Biochemist: The target is a TIGR04219 family outer membrane beta-barrel protein from Gammaproteobacteria, and the binder is a nanobody, each numbered sequentially.

Target: MNKLFFASAALVLAASTQAATVKQAGIMSDYLFRGISQTNHDIGVYVKATNTNKNAYSSIRFININASEEAEGVPVEMDVNFGYNMQFDDFNIDLEVITYNYLVDTRSDETEFKIGTSLNNVLDINLYRGIKRNTWYPELVLEKYLSNRLYLDASAGVWLKDDVDDIGITGHVELGRDFPELYGIDIYVGASAISDSTPFGGEYDQDEEDINYLFGLRKNF

Starting nanobody: QVQLVESGGGLVQAGGSLRLSCAASGRIREILVMGWFRQAPGKEREFVAAINIKSGDTYYADSVKGRFTISRDNAKNTVYLQMNSLKPEDTAVYYCAASEASDDVTDPEVYNYWGQGTQVTVSS

Modelled complex:
């Protein structure tokens, strides 16, 4: 199983990297995914590559996580995504398959299907369906430059799970600045929150209902 | 997930000026370079100018240096091409393009997104 998974991931990476380069790398004080720390509030480091050919796109990301005490191996999450974007006059439809591969504990592996669109060219509206954990995650995303170098990234969403009455409202905001004089490194600060992590599930992600602040660096290549 | 819409094309006499605009929408934070290409009838699409929207670095084809200026206004998600001292040879359809990479900005194969084009006609 693990050997077949690594072979499949290597094949996907090879196919996706025929014309791809590393698009982004970053370091952050906390890897917060939809309000939930994946590093137990420790440093996250990632690399990501994306390839876009007309309407189709694919990406791969490696990022460290906090392994459970039961897990053995390398505490890394590998995300592999494939998507297709259809543009119409005033709107688009974006379809994506997202796979989350936890190399130290494949029991946590997940696949999500996404459908999304842009509203008035400023706001993305997305819906994710997680098929293993039976979750839904409606999401709004805003990405906006405030000036030539200062930008705001914000999102809000709701964790929902089949047959679970609790809901988890999430929010995330980053204020960042481009620094060309620092070899094109962005510096950003941000905050992330979740009201209730119960719909997400899993014992690794039981954060308190407080705001988590973060600081980070990233570079686009 | 990025759309590009050009505007500002038209008819102008030789020696005149035009300003082209390219408005970007969608997932703009993925974009690193925006540029302009042009295509005259029966010719291949050729590079005109590009700008790295994060650094502000600019690139120009030799044929337009000193006459054309590319600039950006990230708060409006817009890139401009100011075209001065226009010549009949500048007549073409001008295309806005955007790339997630900063390599080889003169190669159209590097650009992931393209606009529909705007006609510029320079009369003698």
């Amino acid at each position: 199983m693990n050997k077949l998974f690594f072979a499949s991931a290597a094949l996907v990476l090879a196919a996706s990297t025929q014309a791809a380069t590393v698009k982004q790398a970053g370091i952050m004080s906390d890897y917060l995914f939809r309000g939930i720390s994946q590093t137990n509030h420790d440093i996250g480091v990632y690399v990501k590559a994306t390839n876009t050919n007309k309407n189709a796109y694919s990406s791969i990301r490696f990022i460290n996580i906090n392994a459970s005490e039961e897990a053995e191996g390398v505490p890394v999450e590998m995300d592999v995504n494939f998507g297709y974007n259809m543009q119409f006059d005033d709107f688009n439809i974006d379809l994506e398959v997202i796979t989350y591969n936890y190399l130290v504990d494949t029991r946590s592996d997940e696949t999500e299907f996404k459908i999304g669109t842009s509203l008035n060219n400023v706001l993305d509206i997305n819906l994710y369906r997680g098929i293993k954990r039976n979750t839904w995650y409606p999401e709004l995303v805003l990405e906006k430059y405030l000036s030539n170098r200062l930008y705001l990234d914000a999102s809000a969403g709701v964790w929902l799970k089949d047959d679970v009455d609790d809901i988890g409202i999430t929010g995330h905001v980053e204020l960042g600045r481009d620094f060309p004089e620092l070899y094109g490194i962005d510096i950003y600060v941000g905050a992330s929150a979740i009201s209730d992590s119960t719909p997400f599930g899993g014992e690794y992600d039981q954060d308190e209902e407080d705001i988590n602040y973060l600081f980070g660096l990233r570079k686009n290549f | 997930q990025v759309q590009l819409v050009e505007s500002g094309g038209g008819l102008v006499q030789a020696g005149g000026s035009l300003r082209l605009s390219c408005a970007a929408s969608g997932r703009i934070r993925e974009i690193l370079v925006m540029g302009w290409f042009r295509q005259a009838p029966g010719k291949e699409r050729e590079f005109v100018a590009a700008i790295n929207i994060k650094s502000g670095d600019t690139y120009y084809a030799d044929s337009v240096k000193g006459r054309f200026t590319i600039s950006r206004d990230n708060a409006k998600n817009t890139v401009y091409l100011q075209m001065n001292s226009l010549k009949p040879e500048d007549t073409a359809v001008y295309y806005c393009a955007a790339s997630e990479a900063s390599d080889d900005v003169t190669d159209p194969e590097v650009y992931n997104y393209w606009g529909q084009g705007t006609q510029v006609t320079v009369s003698s």

How does it sit?

Structural biologist: Its CDR1 and CDR2 loops bring Arg27, Arg29 and Lys54 to acidic residues on the target's strands, while its framework touches the target's Asn85, Gln87, Asn121 and Asn148. Every structure here, like every gain or loss in binding, is computed rather than measured.

Biochemist: How does S55D bind compared with the starting design?

Structural biologist: About the same, by prediction, so it isn't kept. In CDR2, Ser55 and its replacement both rest against the target's Pro180, which offers the new charge no partner.

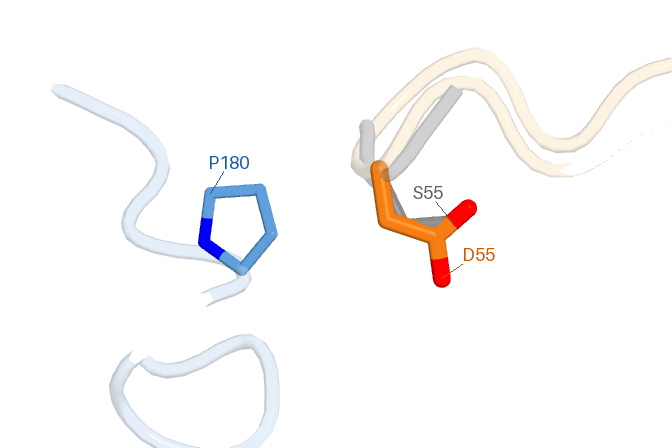
S55D beside the target's Pro180, with the old side chain gray, the new one orange and target residues blue. Only one of the repeated predictions is pictured each time, with dashes for its possible hydrogen bonds; the discussion ignores those that don't recur across predictions.

Biochemist: Would R29T cost binding?

Structural biologist: Yes, the predicted loss is large. The binder's Arg29 lies against the target's Glu143, Tyr145 and Tyr151 and forms a salt bridge with Asp153. Threonine may be too short to cover that surface, and no reliable pose emerges.

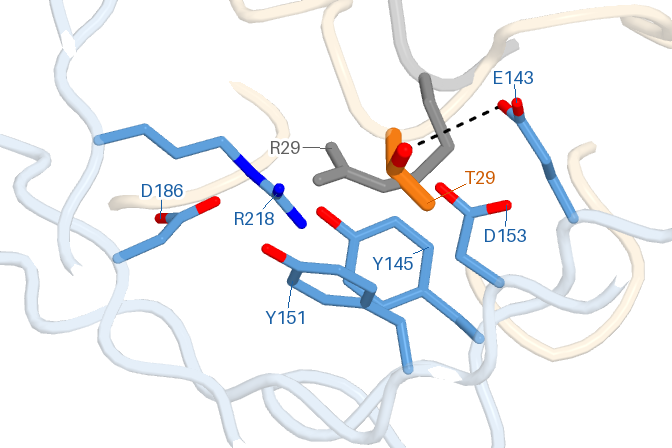
R29T with the target's Glu143, Tyr145, Tyr151 and Asp153.

Biochemist: Are R27S, I53N and S55G favourable together?

Structural biologist: No, predicted binding is far worse. They remove Arg27's salt bridge to the target's Glu143, make position 53 polar near the target's Tyr145, and delete the side chain touching its Pro180. The pose is uncertain, and no single edit can be blamed.

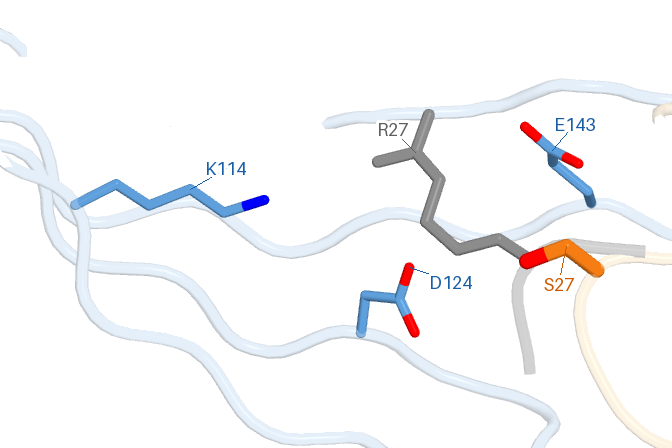
R27S with the target's Lys114, Asp124 and Glu143.

Biochemist: Which way does I53T alone move binding?

Structural biologist: Sharply downward in the prediction, with no dependable pose. The binder's Ile53 only grazes the target's Tyr145 and Asn148, so contacts hardly explain this. Its hydrophobic bulk might support CDR2.

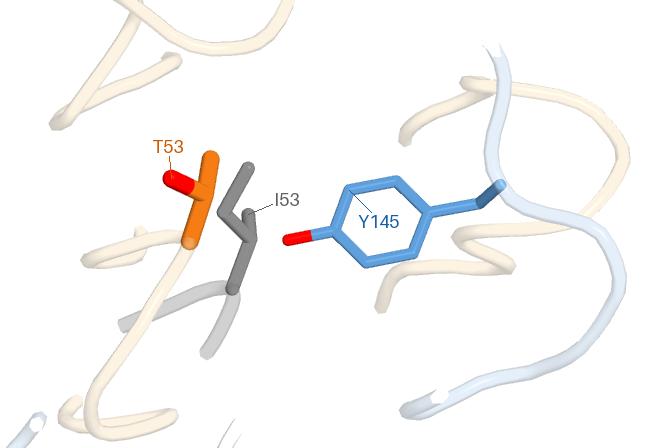
I53T near the target's Tyr145.

Biochemist: Which binds more strongly, R29K or the running best?

Structural biologist: The running best, by a wide computed margin. Lysine keeps the charge that pairs with the target's Asp153, yet the variant finds no convincing placement. Positive charge alone is evidently insufficient.

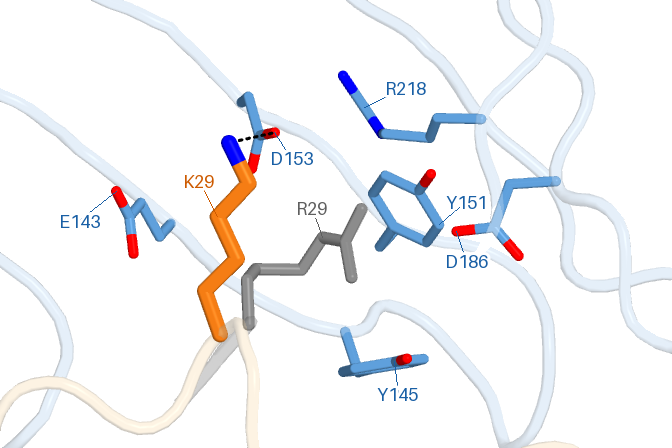
R29K with the target's Tyr151, Asp153 and Arg218.

Biochemist: Any benefit from R29Y?

Structural biologist: None; it's a major predicted liability, and the pose is unresolved. A rigid ring may fit poorly where arginine's flexible chain lies against the target's Tyr145 and Tyr151.

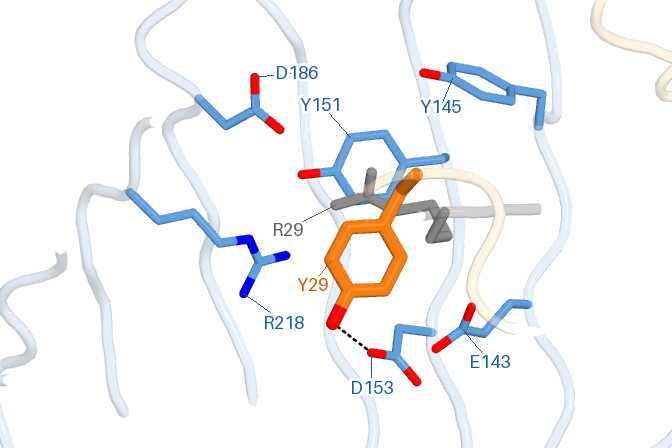
R29Y with the target's Tyr145, Tyr151 and Asp153.

Biochemist: How does S102Y compare with the running best?

Structural biologist: Predicted binding is much the same, and the edit is dropped. Ser102 in CDR3 just brushes the target's Phe221, and tyrosine makes no lasting contact, suggesting a peripheral position.

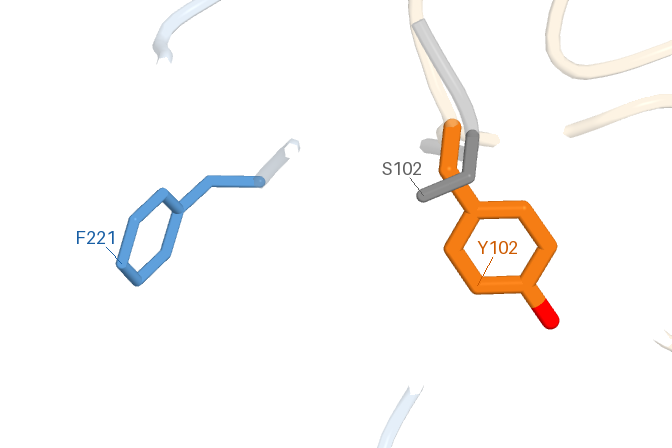
S102Y near the target's Phe221.

Biochemist: True or false: I53L costs binding.

Structural biologist: True, in the model. Leucine skims the target's Asn148 and Asp178 instead of Tyr145 and Asn148, and the binder's neighbouring Lys54 loses its hydrogen bond to Tyr145. These side chains are isomers, so shape seems to matter.

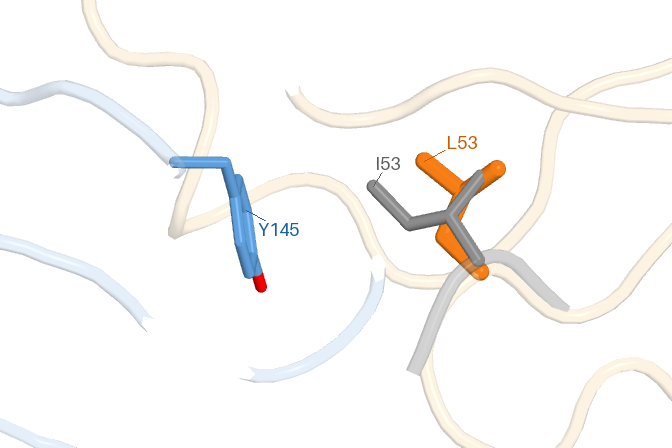
I53L near the target's Tyr145.

Biochemist: Is R29S favourable?

Structural biologist: No, it's predicted to be strongly unfavourable, with no trustworthy pose. Like threonine, serine probably offers too little hydrocarbon to cover the target's Tyr145 and Tyr151.

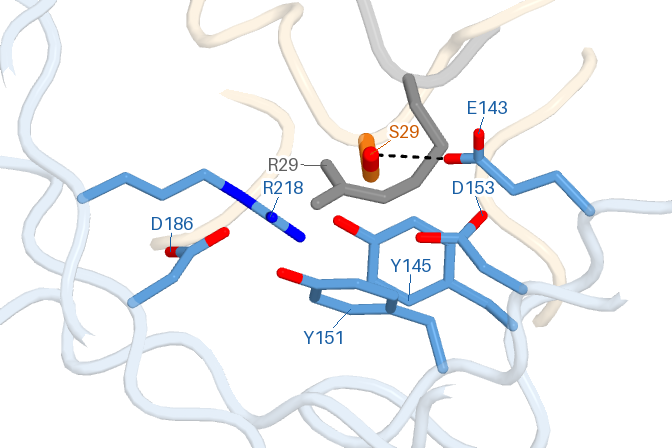
R29S with the target's Glu143, Tyr145, Tyr151 and Asp153.

Biochemist: In what direction does R27K move binding?

Structural biologist: Predicted binding stays about level, so arginine remains. Its salt bridge to the target's Glu143 gives way to a glancing lysine contact. The binder's Glu30 gains a salt bridge to the target's Lys48, perhaps compensating.

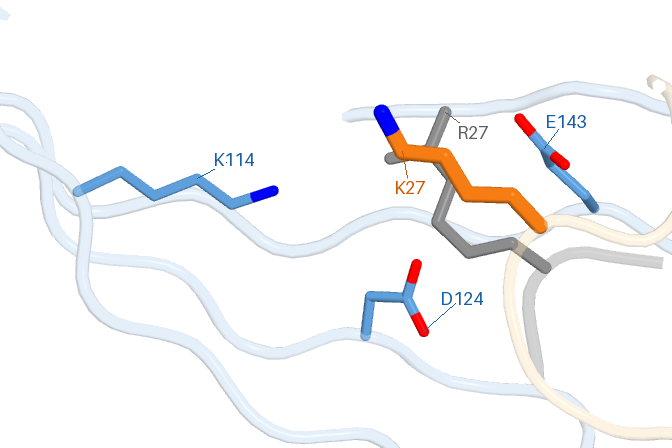
R27K with the target's Lys114, Asp124 and Glu143.

Biochemist: Rank the combination of L32R, K54Q and E100W against the running best.

Structural biologist: The running best is predicted to bind more strongly. Arginine replaces the leucine against the target's Asn220, glutamine gives up Lys54's salt bridges to the target's Asp178 and Asp186, and tryptophan adds bulk near its Thr50 and Thr52. Without a credible pose or separate edits, the cause stays open.

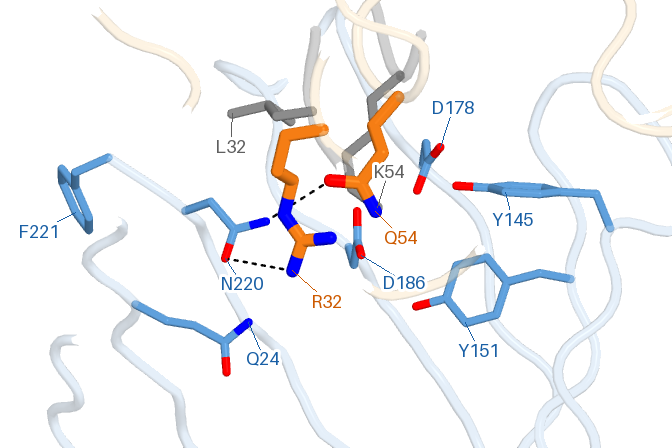
K54Q and L32R with the target's Tyr145, Asp178, Asp186 and Asn220.

Biochemist: Does L32V bring any benefit?

Structural biologist: Yes, a predicted gain, making it the running best. Valine still meets the target's Asn220. Elsewhere in CDR1, Arg27 and Ile28 now pack against the target's Glu143, and Ile28 gains a backbone hydrogen bond to it, though some other contacts go. The smaller side chain may let the loop settle closer.

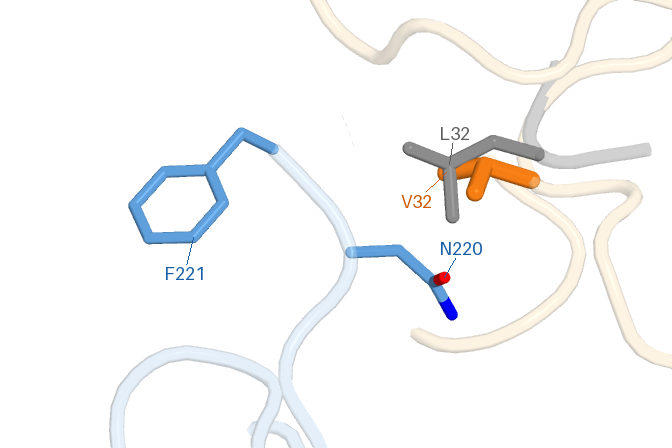
L32V beside the target's Asn220 and Phe221.

Biochemist: How does adding E100G affect binding?

Structural biologist: The variant is predicted to bind more tightly and becomes the running best. Glu100 in CDR3 only grazes the target, as does glycine. However, the binder's Glu30 now reaches the target's Val22, Asn112 hydrogen-bonds to the target's Ala20 backbone, and Tyr113 meets the target's Thr52. Removing a charged side chain may make room for these.

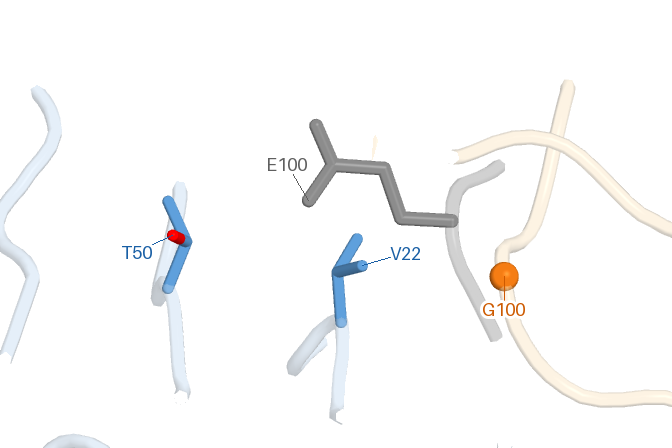
E100G near the target's Val22 and Thr50.

Biochemist: Would G26P, R29L and Y113W together cost binding?

Structural biologist: No, predicted binding improves, and all three join the running best. Where glycine made little contact, Pro26 nestles against the target's Asn121 and Val122. Leu29 forfeits the salt bridge but covers the target's Glu143, Tyr145, Tyr151 and Asp153, keeping a backbone hydrogen bond to Glu143. Trp113 lies on the target's Val22 rather than Thr52, and the binder's Arg27 gains a salt bridge to the target's Asp124.

No edit can take sole credit, but in this setting position 29 needs no charge. Leucine may supply the packing that arginine's hydrocarbon stem provided.

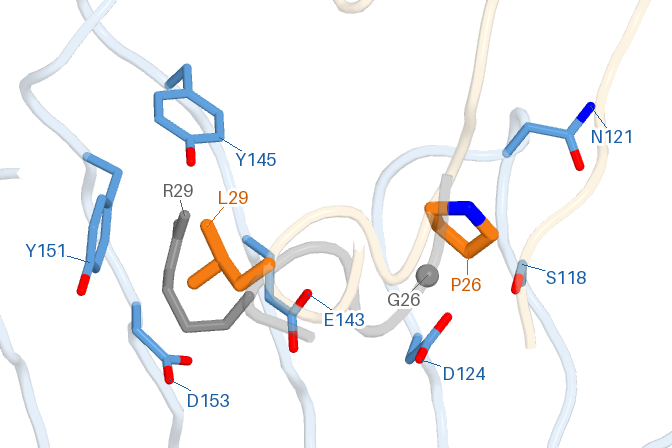
R29L and G26P with the target's Asn121, Glu143, Tyr145, Tyr151 and Asp153.

Biochemist: Is V32S a favourable change?

Structural biologist: No, computed binding falls steeply. Serine hardly reaches the target's Asn220, the binder shifts, and its Leu29 loses contact with the target's Tyr145 and Asp153. Valine's compact hydrophobic bulk probably helps seat CDR1.

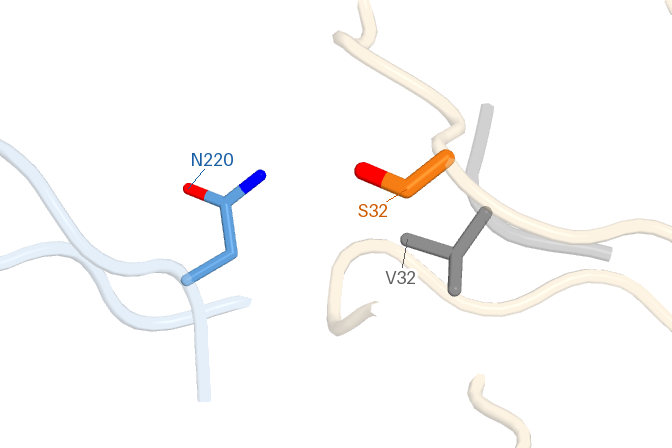
V32S beside the target's Asn220.

Biochemist: Which way does R27Q take binding?

Structural biologist: Downward, by prediction. The binder's Arg27 now forms salt bridges with the target's Asp124 and Glu143, whereas neutral glutamine only brushes them. Since lysine was tolerated earlier, positive charge seems useful here, despite the target's nearby Lys114.

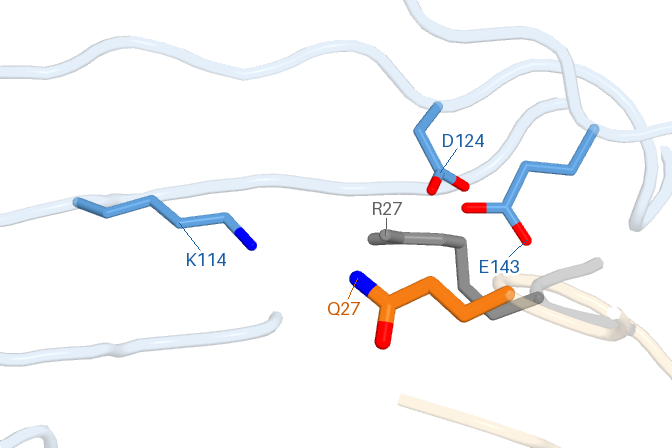
R27Q with the target's Lys114, Asp124 and Glu143.

Biochemist: Which design is best overall?

Structural biologist: The one carrying G26P, R29L, L32V, E100G and Y113W. Its predicted binding is far better than the starting design's, and its interface is modelled with confidence.

Final nanobody: QVQLVESGGGLVQAGGSLRLSCAASPRILEIVVMGWFRQAPGKEREFVAAINIKSGDTYYADSVKGRFTISRDNAKNTVYLQMNSLKPEDTAVYYCAASGASDDVTDPEVYNWWGQGTQVTVSS

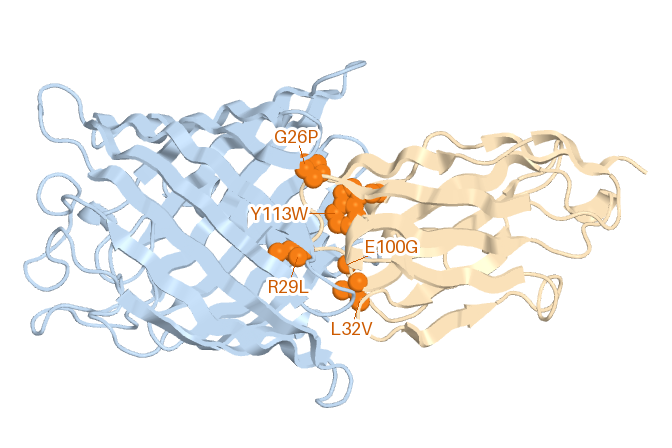
The final complex, with the target pale blue, the binder pale orange and side chains that differ from the start as orange spheres.

Biochemist: What does this target want from a binder?

Structural biologist: The predictions favor a CDR1 fitted closely to the target strand bearing Glu143 and Tyr145, with backbone hydrogen bonds from binder positions 28 and 29. They favor a positive side chain at 27, compact hydrophobic valine at 32, isoleucine at 53 and glycine at 100. Leucine at 29, proline at 26 and tryptophan at 113 are supported only as a set. The binder's Lys54 keeps its salt bridges to the target's Asp178 and Asp186, and its framework Asn74 holds the target's Asn148, though neither is tested alone.

They argue against serine, threonine, lysine or tyrosine at 29, glutamine at 27, serine at 32, and threonine or leucine at 53. The edits tried alone at 55 and 102 offer no clear predicted gain.